# Mutating a minibinder against ThiS

The target is the thiamine biosynthesis protein ThiS from an unclassified Methyloversatilis.

Target sequence: MTDPRPSLVTVNGQIERLDAVMSVGSLLDGKALRTRRIAVERNGEIVPRSAFDCTWLNHGDRVEIVVAVGGG

Starting binder, 80 residues: PEEIVKVPSEQIKIEKDDDNVLVRFELEGKTVRALGYFDKDGEFIFQGSYVEGEDPNIEILNVQVITPKILIVRFRRLNQ

Predicted complex (target, then binder):
């Protein structure tokens, strides 16, 4: 049940442990953000919504998430 | 109190993903990422922002995209 290769990423300036090999989409699912109006950058580059499930997170990645207020 | 500043073109990057528009610029030495969309009249509708840093001392109240090279930003300083 456990992933033998944990990774650390930075999300909005905070270090987070990834318990499994995860895509950007999986990260957003864990935060309940996938269906919201958001913008995601990985290492300074926008990750389009169409690429959420094919963009994989690696140790040391920097992720910035901007969430629209009032969305729902 | 609110302040208004014009952000020059060298500090502006605009990226789009479908209707989502991400505007990145520098303000008060910090990187700001503003999210919104262009409505049917072409006006940018500000939806939210993220100011880089653990304890940012500013809050973005609005961003207007006059041209891709000119932003008008309304913000306030956060005093304690």
């Amino acid at each position: 049940m456990t992933d033998p290769r944990p990774s650390l990423v930075t999300v909005n300036g905070q270090i987070e442990r990834l318990d499994a090999v995860m895509s950007v989409g999986s990260l957003l699912d864990g935060k309940a953000l996938r269906t919201r109006r958001i913008a995601v950058e990985r290492n300074g580059e926008i990750v389009p919504r169409s690429a959420f499930d094919c963009t994989w997170l690696n140790h040391g990645d920097r992720v910035e998430i901007v969430v629209a207020v009032g969305g729902g | 109190p609110e302040e208004i500043v014009k952000v020059p073109s060298e500090q502006i990057k605009i990226e789009k993903d479908d209707d989502n528009v991400l505007v990145r610029f520098e303000l008060e030495g910090k990187t700001v990422r503003a999210l919104g969309y262009f409505d049917k009249d072409g006006e940018f509708i500000f939806q939210g922002s993220y100011v880089e840093g653990e304890d940012p001392n500013i809050e973005i109240l609005n961003v207007q995209v006059i041209t891709p090279k000119i932003l008008i930003v309304r913000f306030r300083r956060l005093n304690q």

All structures and binding outcomes here are computed predictions, and none has been checked by experiment.

## Trial 1: G48V

Binder G48, in strand 5, lightly brushes target V66, V67 and V69. G48V likely makes the binder far looser than the starting design, which remains the reference, meaning the best design so far.

The mutant has no reliably predicted placement on the target, so its contacts cannot be read. A plausible inference is that a branched side chain does not fit where glycine lets the chains approach closely.

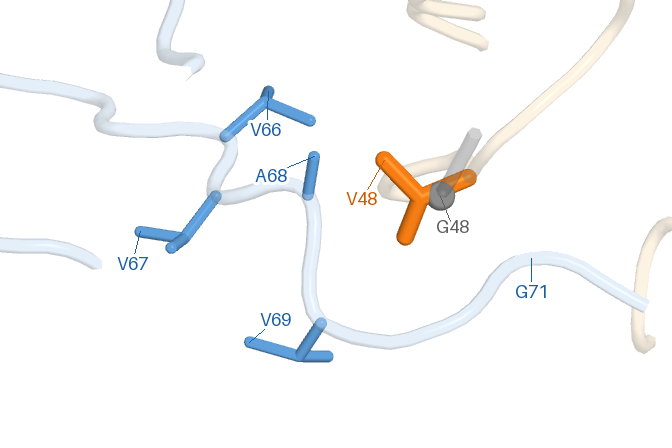
Binder G48V near target V66, V67, A68 and V69, with the old side chain gray, the new one orange and target residues blue. Dashes in these pictures mark polar contacts in a single prediction; the text goes by what most predictions agree on, which may be fewer bonds.

## Trial 2: E15M

Binder E15, in strand 2, rests against target I46 and near the like charge of target E41. If the binder takes on E15M, its engagement with the target will likely be enhanced. The mutation joins the reference.

M15 keeps the I46 contact, while binder L22 shifts from target E41 and I46 to V66. Methionine probably helps by removing charge repulsion while offering I46 a nonpolar partner.

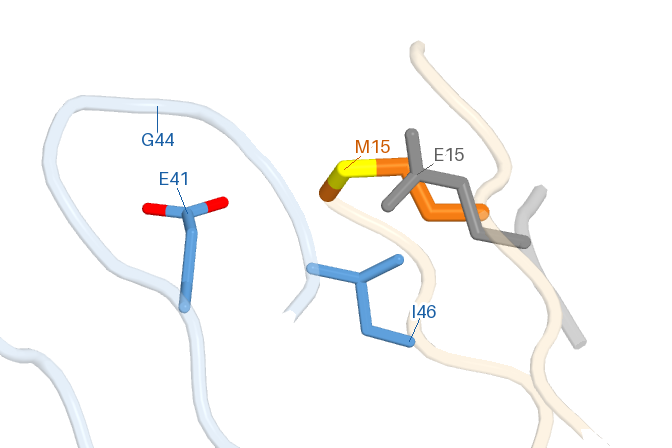
Binder E15M with target E41, G44 and I46.

## Trial 3: S49V

Binder S49, in strand 5, only grazes target V66. The predicted binding verdict for S49V: improved. The reference now carries E15M+S49V.

V49 makes only glancing contact with target V66 and V67, and binder D17 regains a hydrogen bond to the target R49 backbone that was lost with E15M. Direct packing explains little. Valine's preference for β-strands may steady this part of the binder.

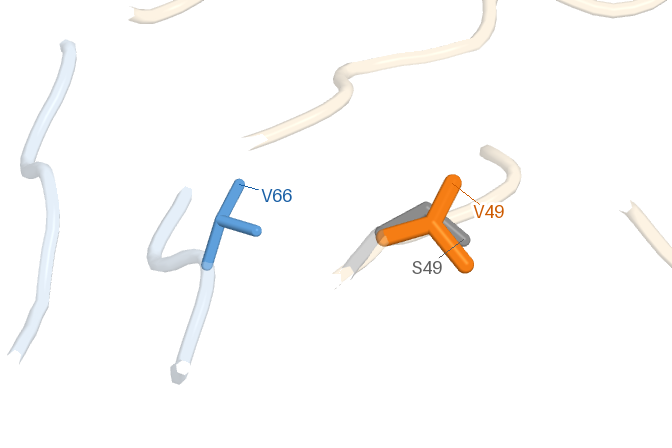
Binder S49V beside target V66.

## Trial 4: M15E+E43N+Q47L+Y50R

Binder M15 touches target I46. In binder strand 5, E43 has no lasting contact, Q47 lies against target R37 and A68 with a backbone hydrogen bond to V69, and Y50 meets target N12 and V66. With M15E+E43N+Q47L+Y50R, affinity will probably stay put, so the reference is unchanged.

L47 preserves the glutamine's contacts, and N43 stays unengaged. R50 hydrogen-bonds to target N12 and forms a salt bridge with E64, but leaves V66. E15 bonds to the target I46 backbone while restoring the like-charge pairing with E41. Gains and losses may cancel.

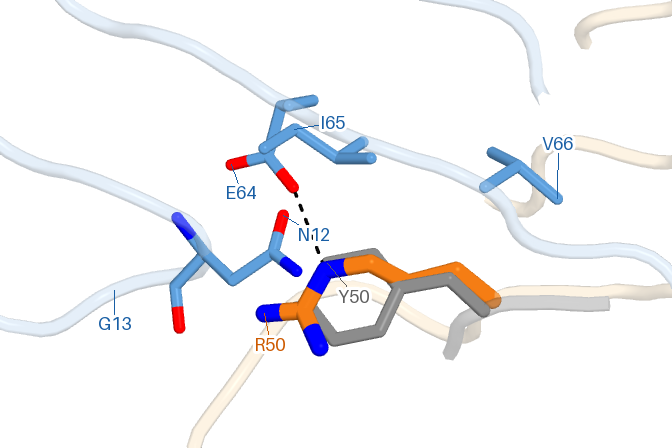
Binder Y50R with target N12, E64 and V66.

## Trial 5: E52I

Binder E52 sits in a loop, close to the like charge of target E64. The binder with E52I is predicted to be a far weaker hit than the reference.

I52 hardly reaches E64, and the contacts do not explain so large a loss. The loop may need a polar, solvated residue more than it needs relief from repulsion.

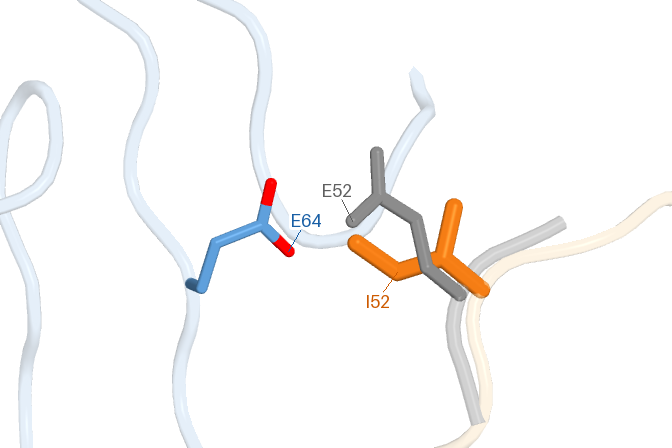
Binder E52I beside target E64.

## Trial 6: R24N

Here R24N is examined. Binder R24, in strand 3, forms a salt bridge with target E41 and a hydrogen bond to the G44 backbone. Modelled binding is diminished by the mutation.

N24 still hydrogen-bonds to E41, but the salt bridge and the G44 bond are gone. Asparagine probably lacks both the charge and the reach that this site rewards.

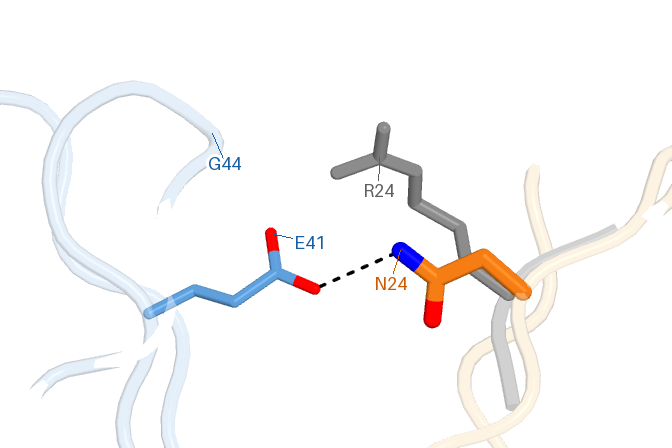
Binder R24N with target E41 and G44.

## Trial 7: M15V+N20M+Q47V+E52K

Binder M15 touches target I46, and binder N20, in strand 3, bonds to the target I38 backbone. Binder Q47 meets target R37, A68 and V69, while binder E52 lies near target E64. Together, the mutations likely make the binder neither tighter nor looser, and they are not carried forward.

V15 keeps I46, M20 trades its hydrogen bond for contact with R37, and V47 loses R37. K52 forms a salt bridge with E64 but approaches positively charged target R62, so reversing the charge may exchange one repulsion for another.

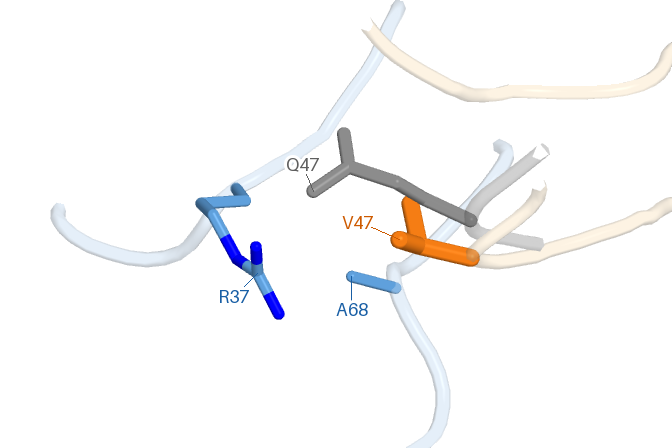
Binder Q47V with target R37 and A68.

## Trial 8: K16R+D17E+L35I+Y50R

In binder strand 2, K16 skims target I46, while D17 touches target P48 and bonds to the R49 backbone. Binder L35, in strand 4, nestles among target I38, V66, V67 and A68, and binder Y50 meets target N12 and V66. If the binder takes on these mutations, its engagement will likely be impaired.

R16 has no persistent contact, and E17 loses the backbone bond. I35 gains target R37 and A39 but drops V67, and R50 again exchanges target V66 for E64. Binder L22 also leaves V66. Thinner packing there may contribute, though no single mutation can be blamed.

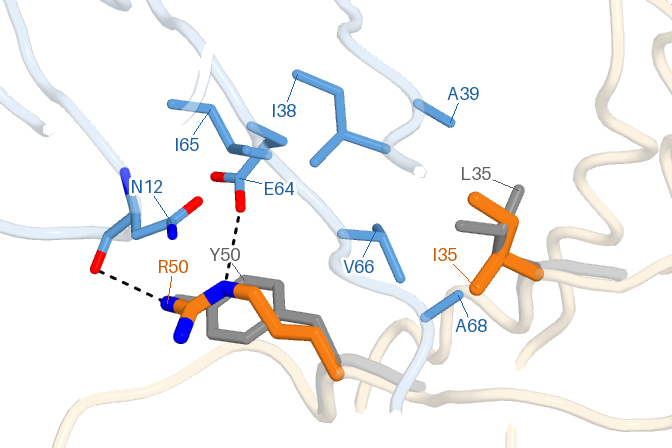
Binder L35I+Y50R with target N12, I38, A39, E64, V66 and A68.

## Trial 9: V49L

Binder V49 lies just within reach of target V66 and V67. In the event of V49L, affinity will probably decrease.

L49 makes the same faint contacts, so they offer no explanation. Leucine lacks valine's β-branching, which suggests that strand preference matters more here than hydrophobic bulk.

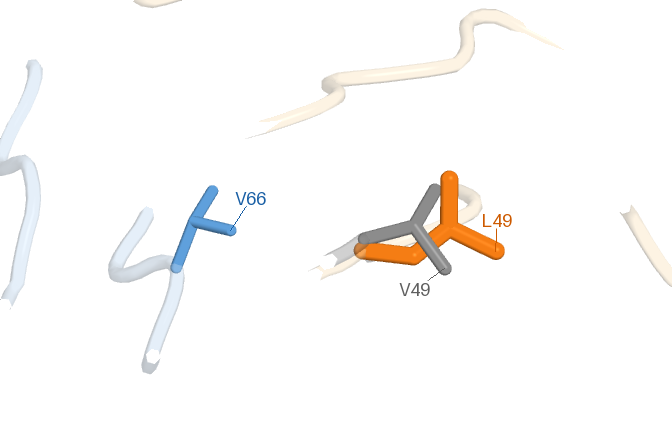
Binder V49L beside target V66.

## Trial 10: V49A

This trial shortens the same binder valine, at the fringe of target V66 and V67. The binder with V49A is expected to be a weaker hit than the reference.

A49 grazes only V66. Valine now outperforms serine, leucine and alanine in the predictions, consistent with a role in holding the strand's shape.

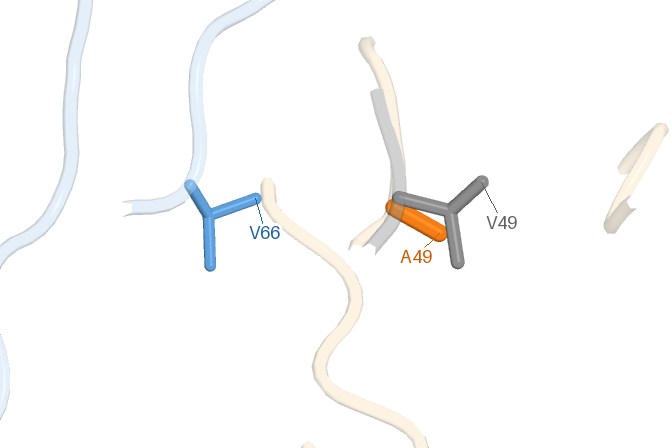
Binder V49A beside target V66.

## Trial 11: K16V

Here K16V is examined, at a binder strand 2 position in marginal contact with target I46. Predicted binding is essentially unaffected, and the reference keeps K16.

V16 is just as marginal. Binder D19 and N20 gain polar contacts with target R37, while binder Y50 loses target V66. Position 16 appears to contribute little directly.

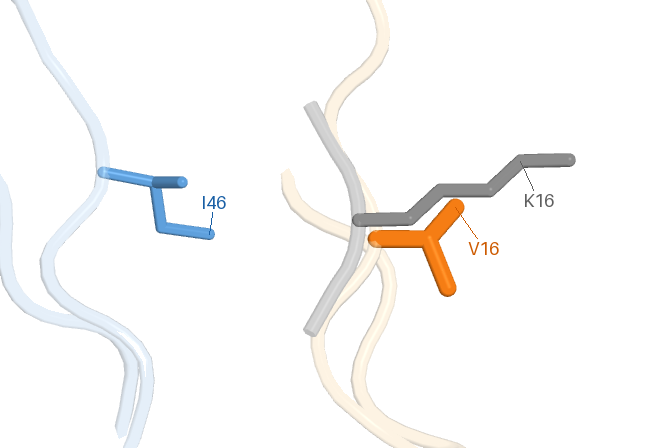
Binder K16V beside target I46.

## Trial 12: L22W

Binder L22, in strand 3, sits against target A39, E41 and V66. L22W likely makes the binder much looser than the reference.

W22 touches target A39 and I46 but no longer E41 or V66. Binder R33 and Y50 also lose V66, and binder L35 loses target V67. The indole ring is probably too bulky, disturbing the packing of its neighbours.

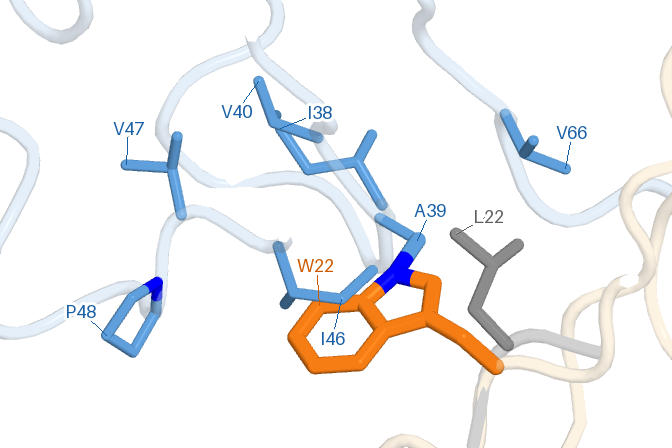
Binder L22W with target A39, I46 and V66.

## Trial 13: P1S+N20D+Q47L+D55P

Binder loop residues P1 and D55 have no lasting target contact. Binder N20 bonds to the target I38 backbone, and binder Q47 meets target R37, A68 and V69. If the binder takes on all four mutations, its engagement will likely be enhanced. They join E15M+S49V in the reference.

D20 forms a salt bridge with target R37, which binder Y37 now touches too. L47 keeps the glutamine's contacts, including the backbone bond to V69, while S1 and P55 stay off the target. Binder L22 regains target I46, although some packing elsewhere on target V66 and V67 is lost. The new charge pair is a plausible cause, but no variant isolates it.

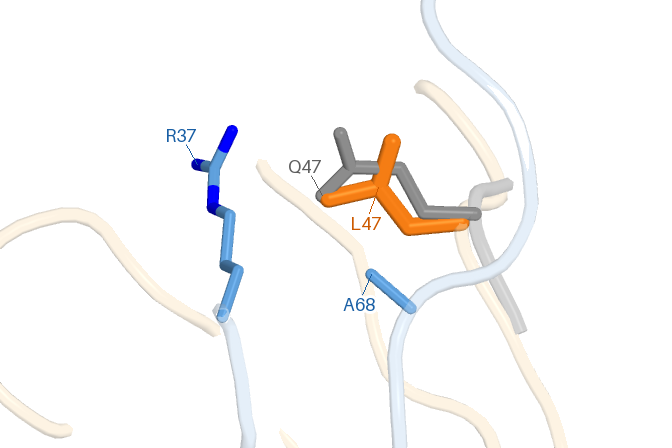
Binder Q47L with target R37 and A68.

## Trial 14: L35Q

Binder L35 now lies against target I38, V66 and A68. The computed binding verdict for L35Q: greatly worsened.

Q35 retains these neighbours, adds target A39 and hydrogen-bonds to the A68 backbone. Burying an amide among nonpolar side chains probably costs more in lost hydration than the new bond repays, so added contacts need not mean a better interface.

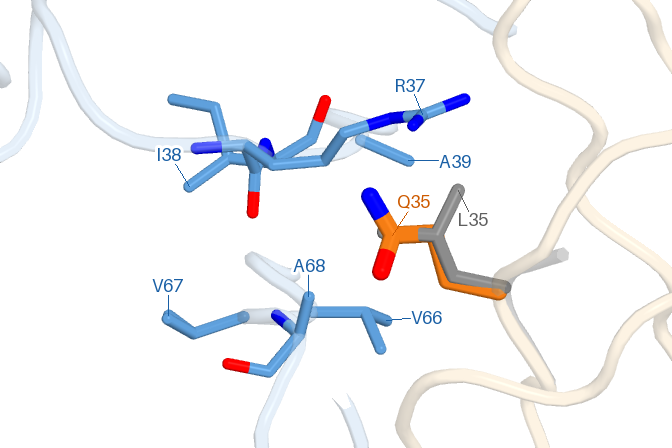
Binder L35Q with target I38, A39, V66 and A68.

## Trial 15: D20N+V49A+Y50R+E54L

Binder D20 pairs with target R37, binder V49 brushes target V66 and V67, and binder Y50 meets target N12 and E64. Binder loop residue E54 has no stable contact. With these mutations, affinity will probably decrease.

N20 replaces the salt bridge with hydrogen bonds to target R37 and the I38 backbone, and A49 skims only V66. R50 pairs with E64, and L54 reaches target G13 and Q14. V49A, already unfavorable alone, and the lost R37 salt bridge may outweigh these additions.

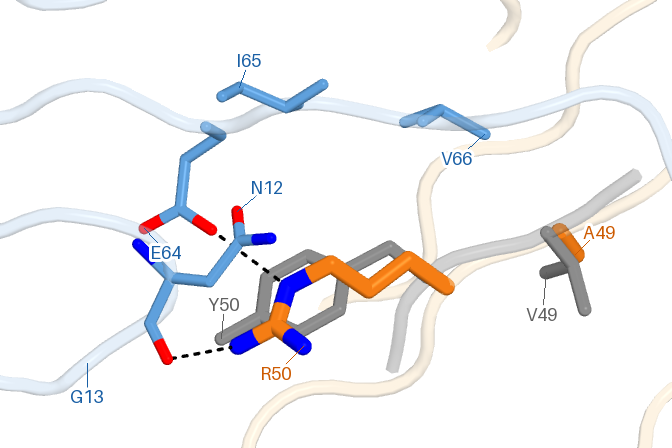
Binder Y50R+V49A with target N12, G13, E64 and V66.

## Trial 16: G48A

Binder G48 lies lightly along target V66 through V69. The binder with G48A is modelled as a far weaker hit than the reference.

A48 presses against target A68, and the backbone hydrogen bond between binder L47 and target V69 disappears. Even a methyl group seems to wedge the backbones apart, which agrees with the G48V result.

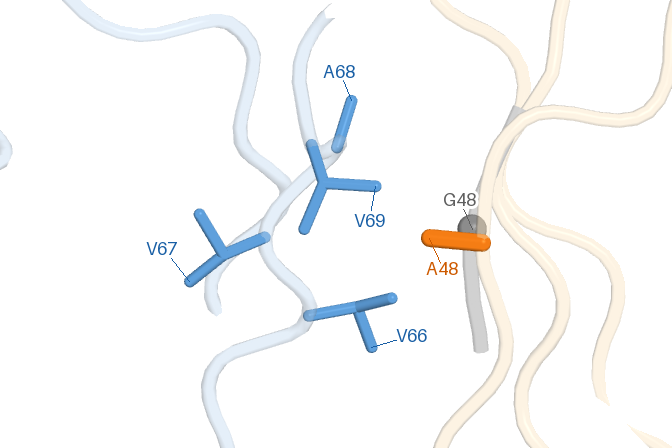
Binder G48A with target V66, V67, A68 and V69.

## Trial 17: K16S+D17Y+L35N+E54S

Binder K16 grazes target I46, binder D17 engages target P48 and R49, and binder L35 covers target I38, V66 and A68. Binder E54 is unengaged. Predicted binding is sharply diminished by the combination.

Y17 moves to target I38, A39 and I46, with binder D18 taking over the R49 backbone bond. N35 retains only V66, while S16 and S54 change little in their contacts. Given L35Q, a polar residue at 35 is a likely contributor, although its effect is not separated here.

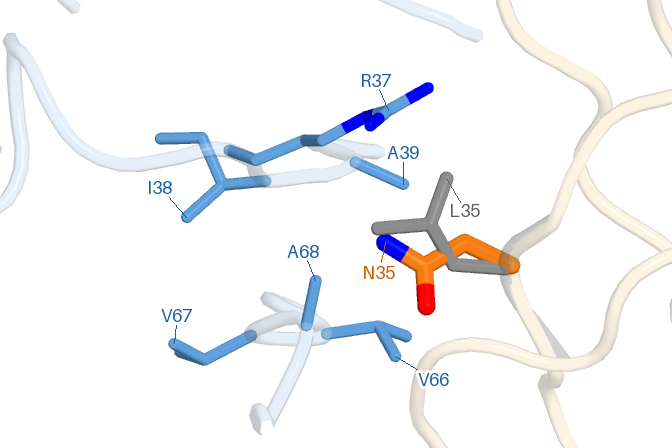
Binder L35N with target I38, A39, V66 and A68.

## Trial 18: R33Y

Binder R33, in strand 4, forms salt bridges with target E41 and E64. R33Y likely makes the binder looser than the reference.

Y33 touches both glutamates, hydrogen-bonds to E41 and adds target V66, but cannot form salt bridges. Binder R24 also loses its bond to target G44. Complementary charge appears to be worth more here than aromatic packing.

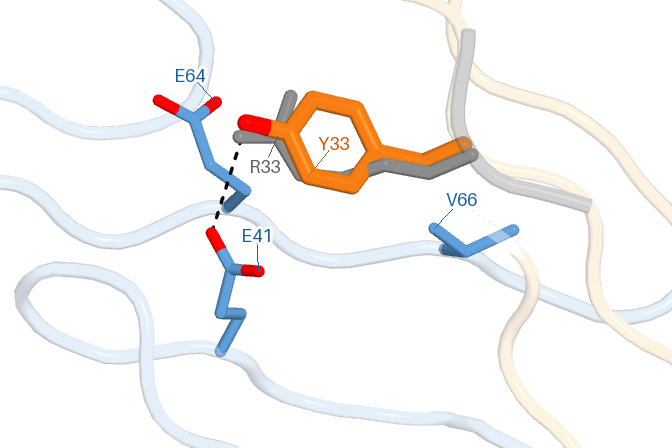
Binder R33Y with target E41, E64 and V66.

## Trial 19: R24S

Binder R24 lies along target E41, pairs with its charge and bonds to the target G44 backbone. If the binder takes on R24S, its engagement will likely be severely impaired.

S24 scarcely reaches E41, and binder L22 loses target I46. Binder K13 picks up the G44 bond, apparently without compensating. As with R24N, a short neutral side chain seems unable to replace arginine.

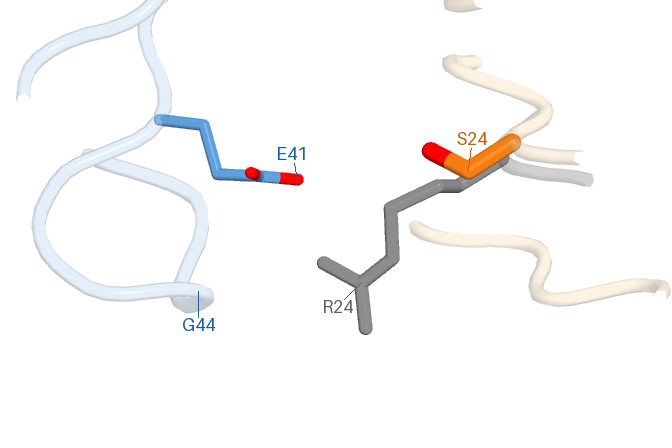
Binder R24S with target E41 and G44.

## The final design

The best design is the reference from trial 13, carrying P1S+E15M+N20D+Q47L+S49V+D55P. It is predicted to bind far better than the start, and its interface is modelled with confidence.

Final sequence: SEEIVKVPSEQIKIMKDDDDVLVRFELEGKTVRALGYFDKDGEFIFLGVYVEGEPPNIEILNVQVITPKILIVRFRRLNQ

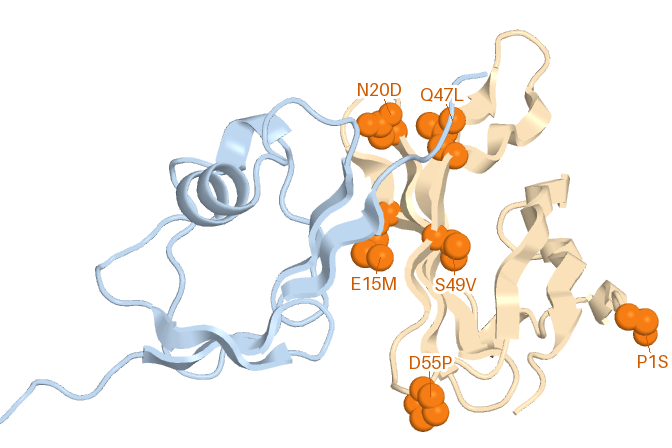
The final complex, with the target pale blue, the binder pale orange and side chains that differ from the start as orange spheres.

## What this target wants from a binder

The predictions favor medium-sized aliphatic side chains over the target's nonpolar patch of I38, A39, I46, V66 and A68. Binder L22 and L35 supply them, flanked by M15 and L47. In binder strand 5, glycine at 48 appears to allow the backbone bond from position 47 to target V69, and valine is the preferred residue tried at 49.

Around this patch, the predictions favor complementary charge: binder R24 and R33 against target E41, with R33 also reaching target E64. Binder D20 pairs with target R37, though it, like L47, was adopted only as part of a group. Binder D17 and Y50 add hydrogen bonds to the target backbone at R49 and N12, respectively.

The predictions argue against adding a side chain at binder position 48, tryptophan at 22, a polar amide at 35, neutral replacements at 24 or 33, and isoleucine at 52.